# Editing a minibinder against a HEPN domain-containing protein

The target is a HEPN domain-containing protein, or one domain of it: MVKIEILMQEKKVSKIKELELGRYINFLENSYQDNLEHCKKNIGDFPRWSIISGYYAMHDITKLLLAKRFRLKIEREIHATTIKVLREL

The starting minibinder: FTLAELLERAKRAVAEDAKRPGSGDRSERRKYARAFVPLIETFVAEFEAEVDGRTGPGSIRRWADPYEYLEDLPEYAVERRLRRAERQRRERDA

Co-folded model of the target and the binder:
Amino acid sequence: MVKIEILMQEKKVSKIKELELGRYINFLENSYQDNLEHCKKNIGDFPRWSIISGYYAMHDITKLLLAKRFRLKIEREIHATTIKVLREL
Amino acid sequence: FTLAELLERAKRAVAEDAKRPGSGDRSERRKYARAFVPLIETFVAEFEAEVDGRTGPGSIRRWADPYEYLEDLPEYAVERRLRRAERQRRERDA
């Protein structure tokens, strides 16, 4: 957690306000499922969309984990910061 | 495909898409998508288990290395396309 505190001091990670948490989680739950469905359905006719949707499903469920279990949101340098946070969990 | 071959093909297709979005053979992208989808399904299933508290936090740390391997996806390009599509959808519905 020490490294995550540094990321929070650098404003790369923030704590989610309790009032906003429910809406954020609900959005992510719907979004990752929708993106995963599109990833699986579009292999034949729209393979590029399948690949992009699959990447977004991975990103969405990672955000969901951070929000639901840790109340954390990634704010800046999103890809690099996400990796750093995953390693500290 | 083996897992190593899946990851290599994922990296190659991401690099090709980043250089020339919309270019390339549709048949080759279909082959890549078929290889990529099982990786995504495994990732999502393991993260779903951790979201539900069914696994310990150590179980998802091993995905940090594969996640970093996929960093060749230009995050700005993928997110920008999805944000643009979502914005256009909202504008049509408004």
């Amino acid at each position: 957690m020490v490294k995550i505190e540094i990321l929070m001091q650098e404003k790369k990670v923030s704590k989610i306000k309790e009032l906003e948490l429910g809406r954020y989680i609900n959005f992510l739950e719907n979004s990752y499922q929708d993106n995963l469905e599109h990833c699986k359905k579009n292999i034949g006719d729209f393979p590029r969309w399948s690949i992009i949707s699959g990447y977004y499903a991975m990103h969405d469920i990672t955000k969901l984990l951070l929000a639901k279990r840790f109340r954390l949101k990634i704010e800046r340098e999103i890809h690099a910061t996400t990796i750093k946070v995953l390693r500290e969990l | 495909f083996t897992l190593a071959e899946l990851l290599e093909r994922a990296k190659r297709a991401v690099a090709e898409d980043a250089k020339r979005p919309g270019s390339g053979d549709r048949s080759e992208r279909r082959k890549y998508a078929r290889a990529f989808v099982p990786l995504i399904e495994t990732f999502v299933a393991e993260f779903e288990a951790e979201v539900d508290g069914r696994t310990g936090p150590g179980s998802i740390r091993r995905w940090a290395d594969p996640y970093e391997y996929l960093e060749d996806l230009p995050e700005y390009a993928v997110e920008r396309r999805l944000r643009r599509a979502e914005r256009q959808r909202r504008e049509r519905d408004a």

Nothing here is measured: all structures and binding effects are computed predictions.

## Along the binder's second and third helices

What does Ala33Tyr + Val51Trp + Ala64Gln do, enlarging side chains on the binder's second and third helices?

Result: This variant is expected to be a much weaker binder than the starting design, which remains the reference, meaning the best design so far. The original residues touch target Ile43, Pro47, Ile51, Leu65, Lys68 and Arg87, whereas the variant cannot be placed reliably. Crowding is plausible, but no single edit can be blamed.

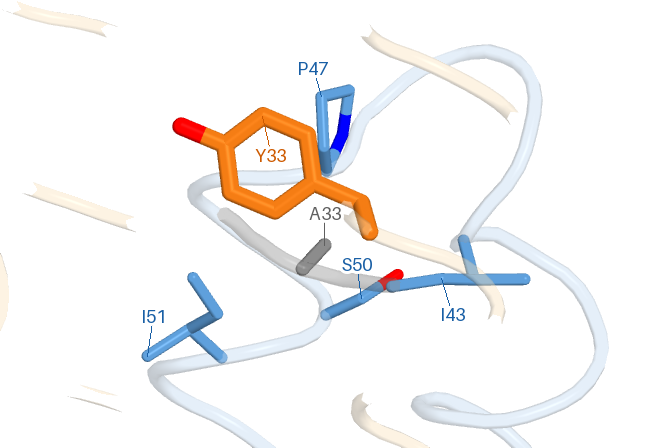
Ala33Tyr, with the old side chain in gray, the new one in orange, and target Ile43, Pro47, Ser50 and Ile51 in blue. Only one of the repeated predictions is pictured each time, with dashes for its possible hydrogen bonds; the text follows the consensus of the predictions, so the two can differ.

What happens when Pro74Ala replaces a proline inside the third helix?

Result: The modelled interaction gets stronger, and this variant becomes the reference. Pro74 has no lasting contact, while alanine touches target Tyr55, to which binder Glu71 gains a hydrogen bond. Exchanging proline for a small, helix-friendly residue may let this segment settle against the target.

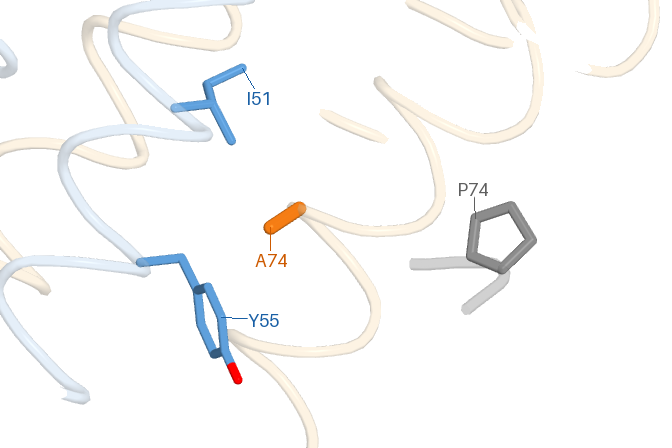
Pro74Ala near target Ile51 and Tyr55, with the old binder laid onto the new pose.

How does the binder respond to Arg26Phe + Tyr32Leu + Phe43Arg, all in its second helix?

Result: The predicted effect is strongly negative. Binder positions 26 and 32 still meet target Pro47 and Ile51, respectively, but position 43 loses target Ile61 while keeping Met58. A salt bridge from binder Glu50 to target Arg69 also disappears. Putting a charge on a hydrophobic patch may be costly, though that edit is not tested alone.

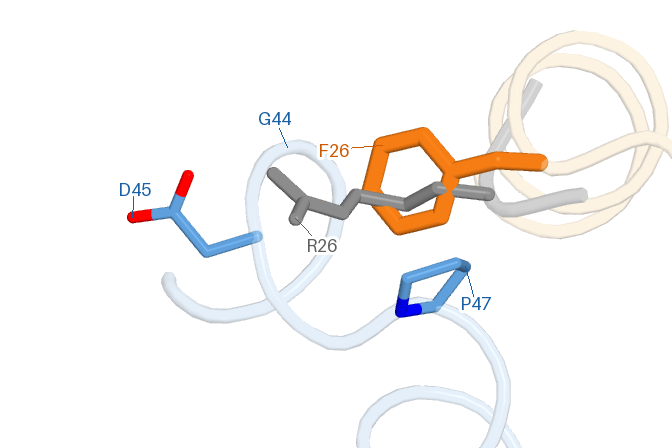
Arg26Phe beside target Gly44, Asp45 and Pro47.

What follows from Glu48Arg, a charge reversal late in the second helix?

Result: The edit is predicted to boost binding and joins Pro74Ala in the reference. Like the glutamate, arginine hydrogen-bonds to target Tyr32 and rests against Ile61, but it adds a salt bridge to target Glu29. That pairing may outweigh the nearby positive charge of target Lys68.

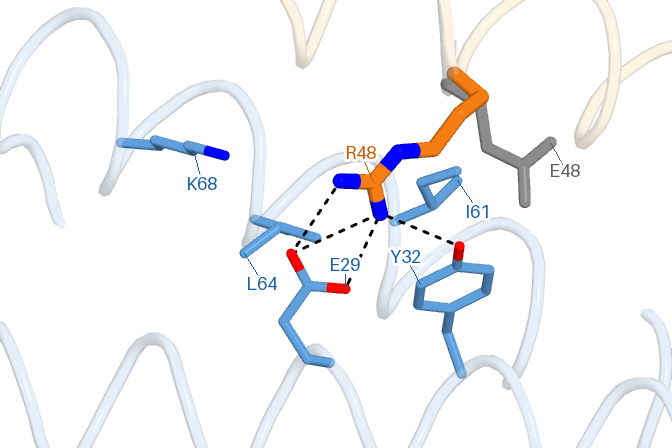
Glu48Arg among target Glu29, Tyr32, Ile61, Leu64 and Lys68.

## Around target Tyr55

What does Ala74Leu do by putting a larger hydrophobic side chain on the third helix?

Result: The modelled interaction gets weaker, so alanine stays. In the current reference, Ala74 only grazes target Ile51 and Tyr55, whereas leucine lies against both. Elsewhere, binder Arg30 loses target Ile43 and binder Val51 loses target Ile61, suggesting that local bulk disturbs the wider fit.

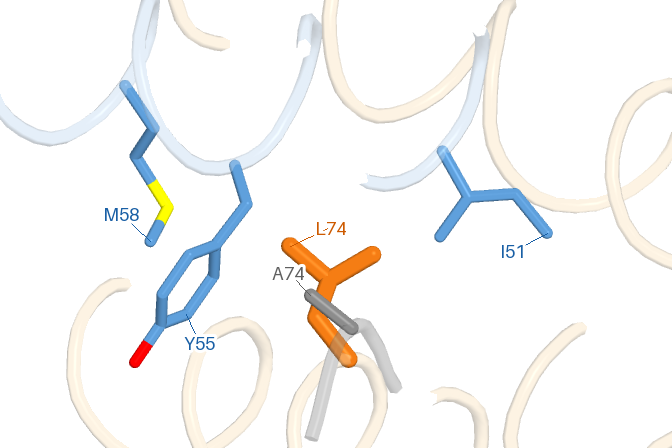
Ala74Leu facing target Ile51, Tyr55 and Met58.

And what of Glu71Leu, which removes a charge one helical turn away?

Result: Predicted binding is about the same, and the reference keeps Glu71. Glutamate touches and hydrogen-bonds to target Tyr55 and His79, while leucine keeps the contact without the bonds. Hydrophobic burial may compensate for the lost polar interactions.

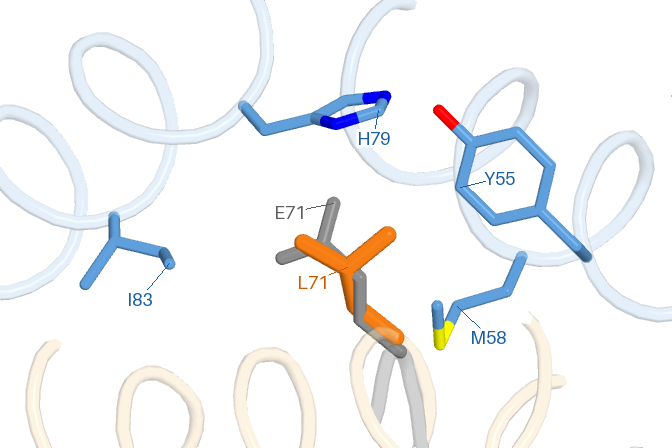
Glu71Leu with target Tyr55, Met58, His79 and Ile83.

## The contact face of the second helix

What is the effect of Val51Pro, near the end of the second helix?

Result: This variant is expected to be a weaker binder. Valine nestles against target Ile61, Leu64 and Leu65, while proline merely brushes Arg69. Losing that hydrophobic contact probably matters, and proline, which lacks a backbone amide hydrogen, may also distort the helix.

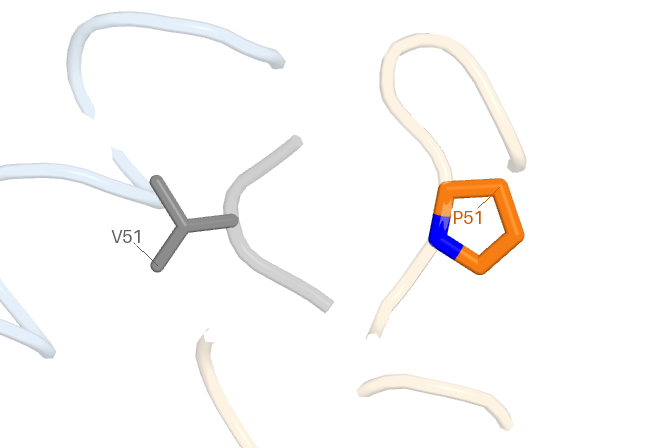
Val51Pro, with the old binder laid onto the new pose.

How does Phe36Met fare, exchanging a mid-helix ring for a flexible chain?

Result: The predicted effect is negative. Phenylalanine covers target Ile51 and Gly54, but methionine reaches only Ile51. Glycine has no side chain, and a broad ring may better fill the space it leaves.

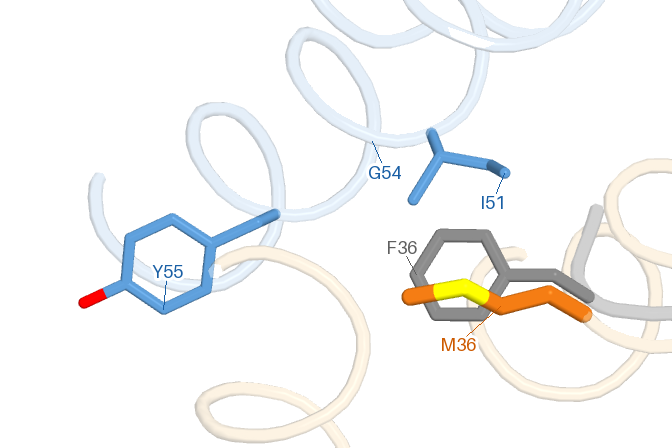
Phe36Met opposite target Ile51, Gly54 and Tyr55.

What happens with Glu41Trp, which puts a large aromatic residue in place of an acid?

Result: The edit is predicted to diminish binding. Tryptophan still touches target Lys40 and adds Leu36, but cannot form glutamate's salt bridge to the lysine. Binder Val37 also loses contact with that lysine. Glutamate's shape and charge together may suit this spot better.

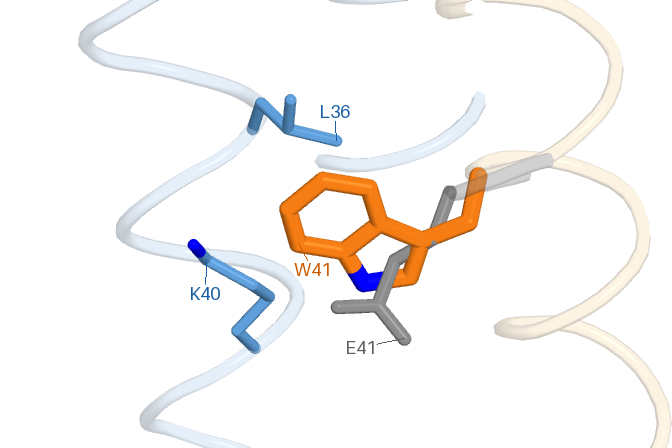
Glu41Trp next to target Leu36 and Lys40.

## The target's His59 pocket and Gly44 loop

What comes of Arg26Glu + Arg61Glu + Tyr67Leu, which reverses a charge on each contacting helix and removes a ring from the third?

Result: The modelled interaction gets much weaker. Binder position 26 trades target Pro47 for a salt bridge with target Arg48, and position 61 leaves target Arg87 to skim Leu86. Binder Leu67 retains target Met58, His59 and Ile83 but loses Thr62, Thr82, Leu86 and tyrosine's hydrogen bond to His59. The individual effects cannot be separated here.

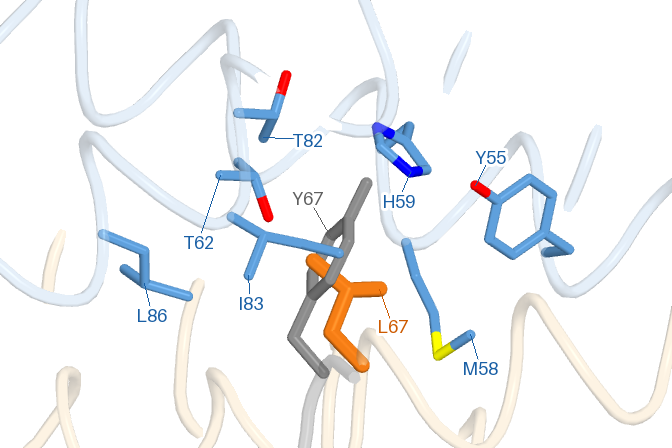
Tyr67Leu among target Tyr55, Met58, His59, Thr62, Thr82, Ile83 and Leu86.

What does Tyr67His do on its own, offering a smaller, more polar ring?

Result: This variant is expected to be a far weaker binder. Histidine holds none of tyrosine's contacts steadily, and the binder shifts on the target. This single edit suggests that Tyr67 is an anchor, filling a largely hydrophobic pocket while hydrogen-bonding to target His59.

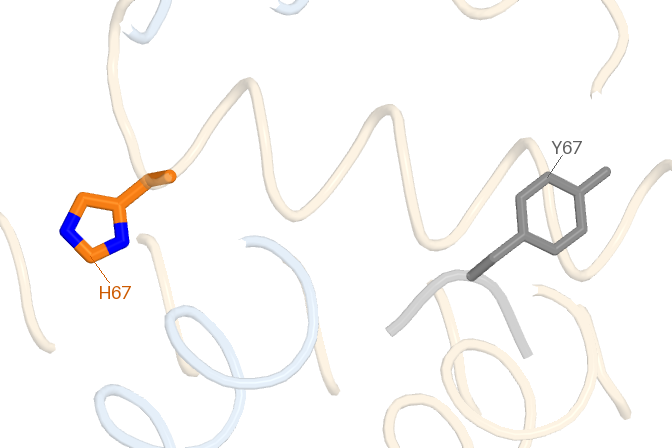
Tyr67His, with the old binder laid onto the new pose.

How about Arg30Phe, early in the second helix?

Result: The predicted effect is negative. Arginine lies along target Ile43, Gly44 and Pro47 and hydrogen-bonds to the Gly44 backbone. Phenylalanine touches only Gly44, and its side chain cannot make that bond. This loop seems to favor a long, flexible hydrogen-bond donor.

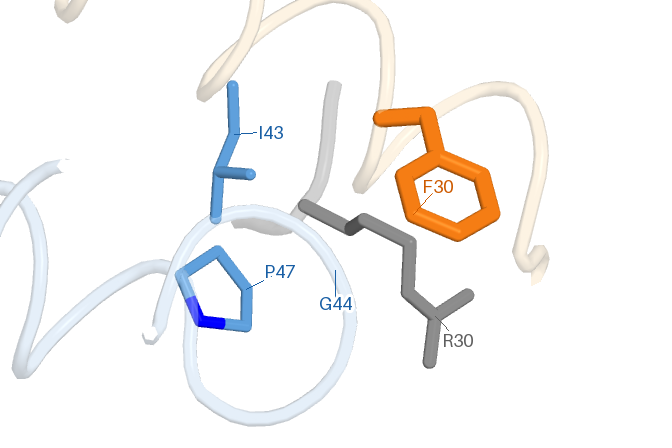
Arg30Phe at target Ile43, Gly44 and Pro47.

## The hydrophobic center and its polar rim

What happens when Val37Leu + Val44Ala + Tyr69Phe resizes side chains on the second helix and removes a hydroxyl from the third?

Result: The combination is predicted to boost binding, and all three edits enter the reference. Binder Leu37 keeps valine's partners, target Cys39, Lys40 and Ile43. Binder Ala44 retains target Tyr32 but gives up Leu36 and Ile61, and position 69 has no lasting contact either way. The contacts do not explain the gain or show which edit supplies it.

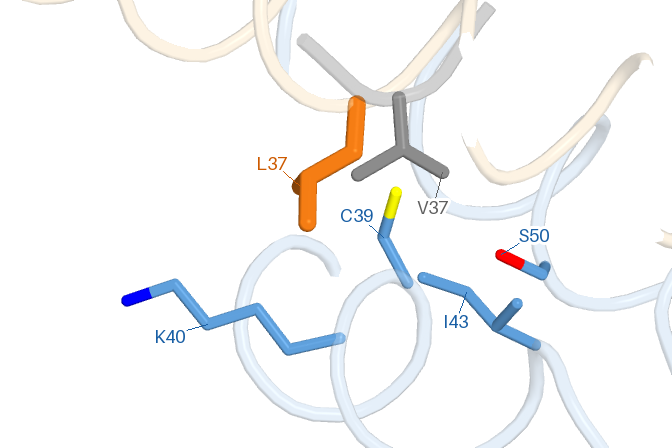
Val37Leu against target Cys39, Lys40, Ile43 and Ser50.

What is the consequence of Arg80His, farther along the third helix?

Result: The modelled interaction gets much weaker. Arginine has no stable target contact, while histidine touches and hydrogen-bonds to target Arg48. Elsewhere some contacts form, but binder Asp52 loses its salt bridge to target Lys68, and binder Ile60 loses target Phe70. The new bond may come at the expense of the overall fit, although the cause is unclear.

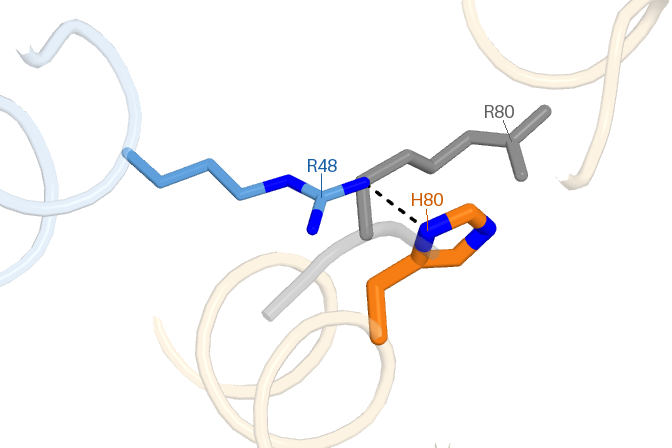
Arg80His near target Arg48, with the old binder laid onto the new pose.

How does Arg26Glu + Phe47Met + Tyr67Leu fare, combining a charge reversal with the removal of a ring from each contacting helix?

Result: A weaker binder is expected. Binder Glu26 loses target Pro47, while Met47 preserves phenylalanine's contacts with target Ile61, Thr62 and Leu65. Binder Leu67 gains target Tyr55 but again lacks Thr82, Leu86 and the His59 hydrogen bond. This fits an anchoring role for tyrosine without isolating it.

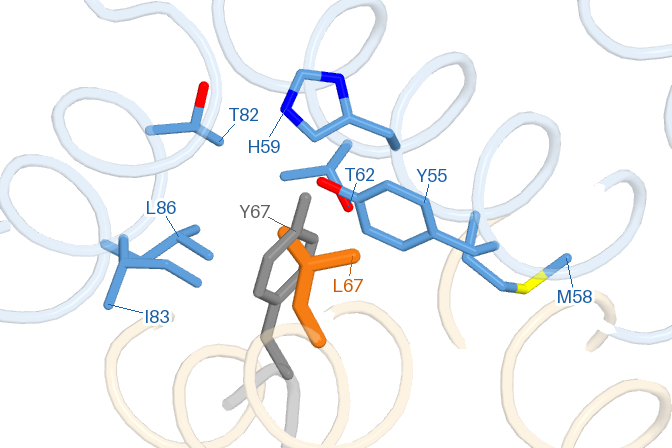
Tyr67Leu surrounded by target Tyr55, Met58, His59, Thr62, Thr82, Ile83 and Leu86.

What does Glu41Asp do, shortening a second-helix side chain while keeping its charge?

Result: The edit is predicted to diminish binding sharply. The salt bridge to target Lys40 survives, but binder Leu37 loses that lysine, and binder Arg26 and Arg30 lose target Pro47. A shorter acid may keep the bridge only by displacing its neighbors. Charge alone appears insufficient here.

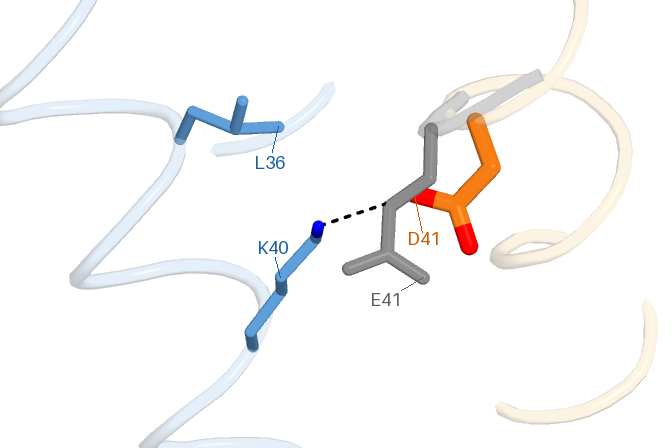
Glu41Asp beside target Leu36 and Lys40.

What follows from Phe47Met + Ile60Phe + Val78Leu, hydrophobic exchanges across both contacting helices?

Result: The predicted effect is negative, so the reference stands. Binder Met47 loses target Thr62, Phe60 keeps isoleucine's contacts with target Leu65, Phe70 and Leu89, and Leu78 moves from target Arg48 and Ile51 to Ile52. Binder Phe36 also loses target Gly54. Shape seems to matter as well as hydrophobicity, though no edit can be singled out.

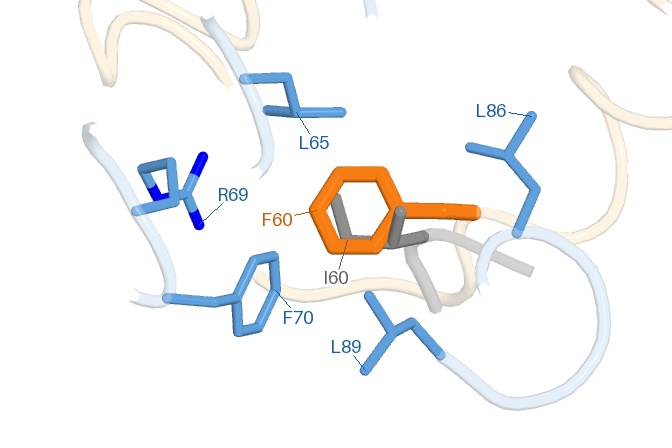
Ile60Phe near target Leu65, Arg69, Phe70, Leu86 and Leu89.

## The whole interface

The best design carries Val37Leu + Val44Ala + Glu48Arg + Tyr69Phe + Pro74Ala. Its interface is modelled with confidence, and it is expected to be a much stronger binder than the starting design.

Its sequence: FTLAELLERAKRAVAEDAKRPGSGDRSERRKYARAFLPLIETFAAEFRAEVDGRTGPGSIRRWADPYEFLEDLAEYAVERRLRRAERQRRERDA

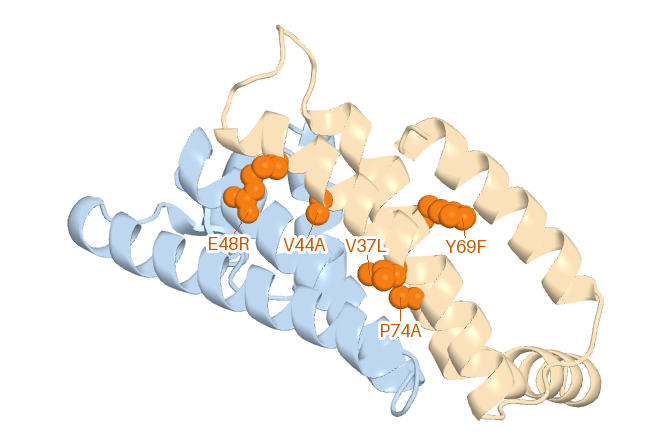
The final complex, with the target in pale blue, the binder in pale orange, and side chains that differ from the start as orange spheres.

The predictions favor a hydrophobic center bordered by well-placed polar groups. Binder Phe36, Leu37, Ile40, Phe43, Phe47 and Val51 cover a target surface that includes Ile43, Ile51, Gly54, Met58, Ile61 and Leu65. Single edits support phenylalanine over methionine at binder position 36 and, strongly, tyrosine over histidine at 67, in the target's His59 pocket. Position 74 does best with a small alanine, while 71 accepts glutamate or leucine.

At the rim, the predictions favor binder Arg30 for the target's Gly44 backbone, binder Glu41 for target Lys40, and binder Arg48 for target Glu29. They disfavor proline at binder positions 51 and 74, phenylalanine at 30, aspartate or tryptophan at 41, and histidine at 80. Combined edits also caution, less conclusively, against a charge at 43, leucine at 67, and extra bulk at 33, 51 and 64. In these models, a new local contact is worth pursuing only if the rest of the interface still fits.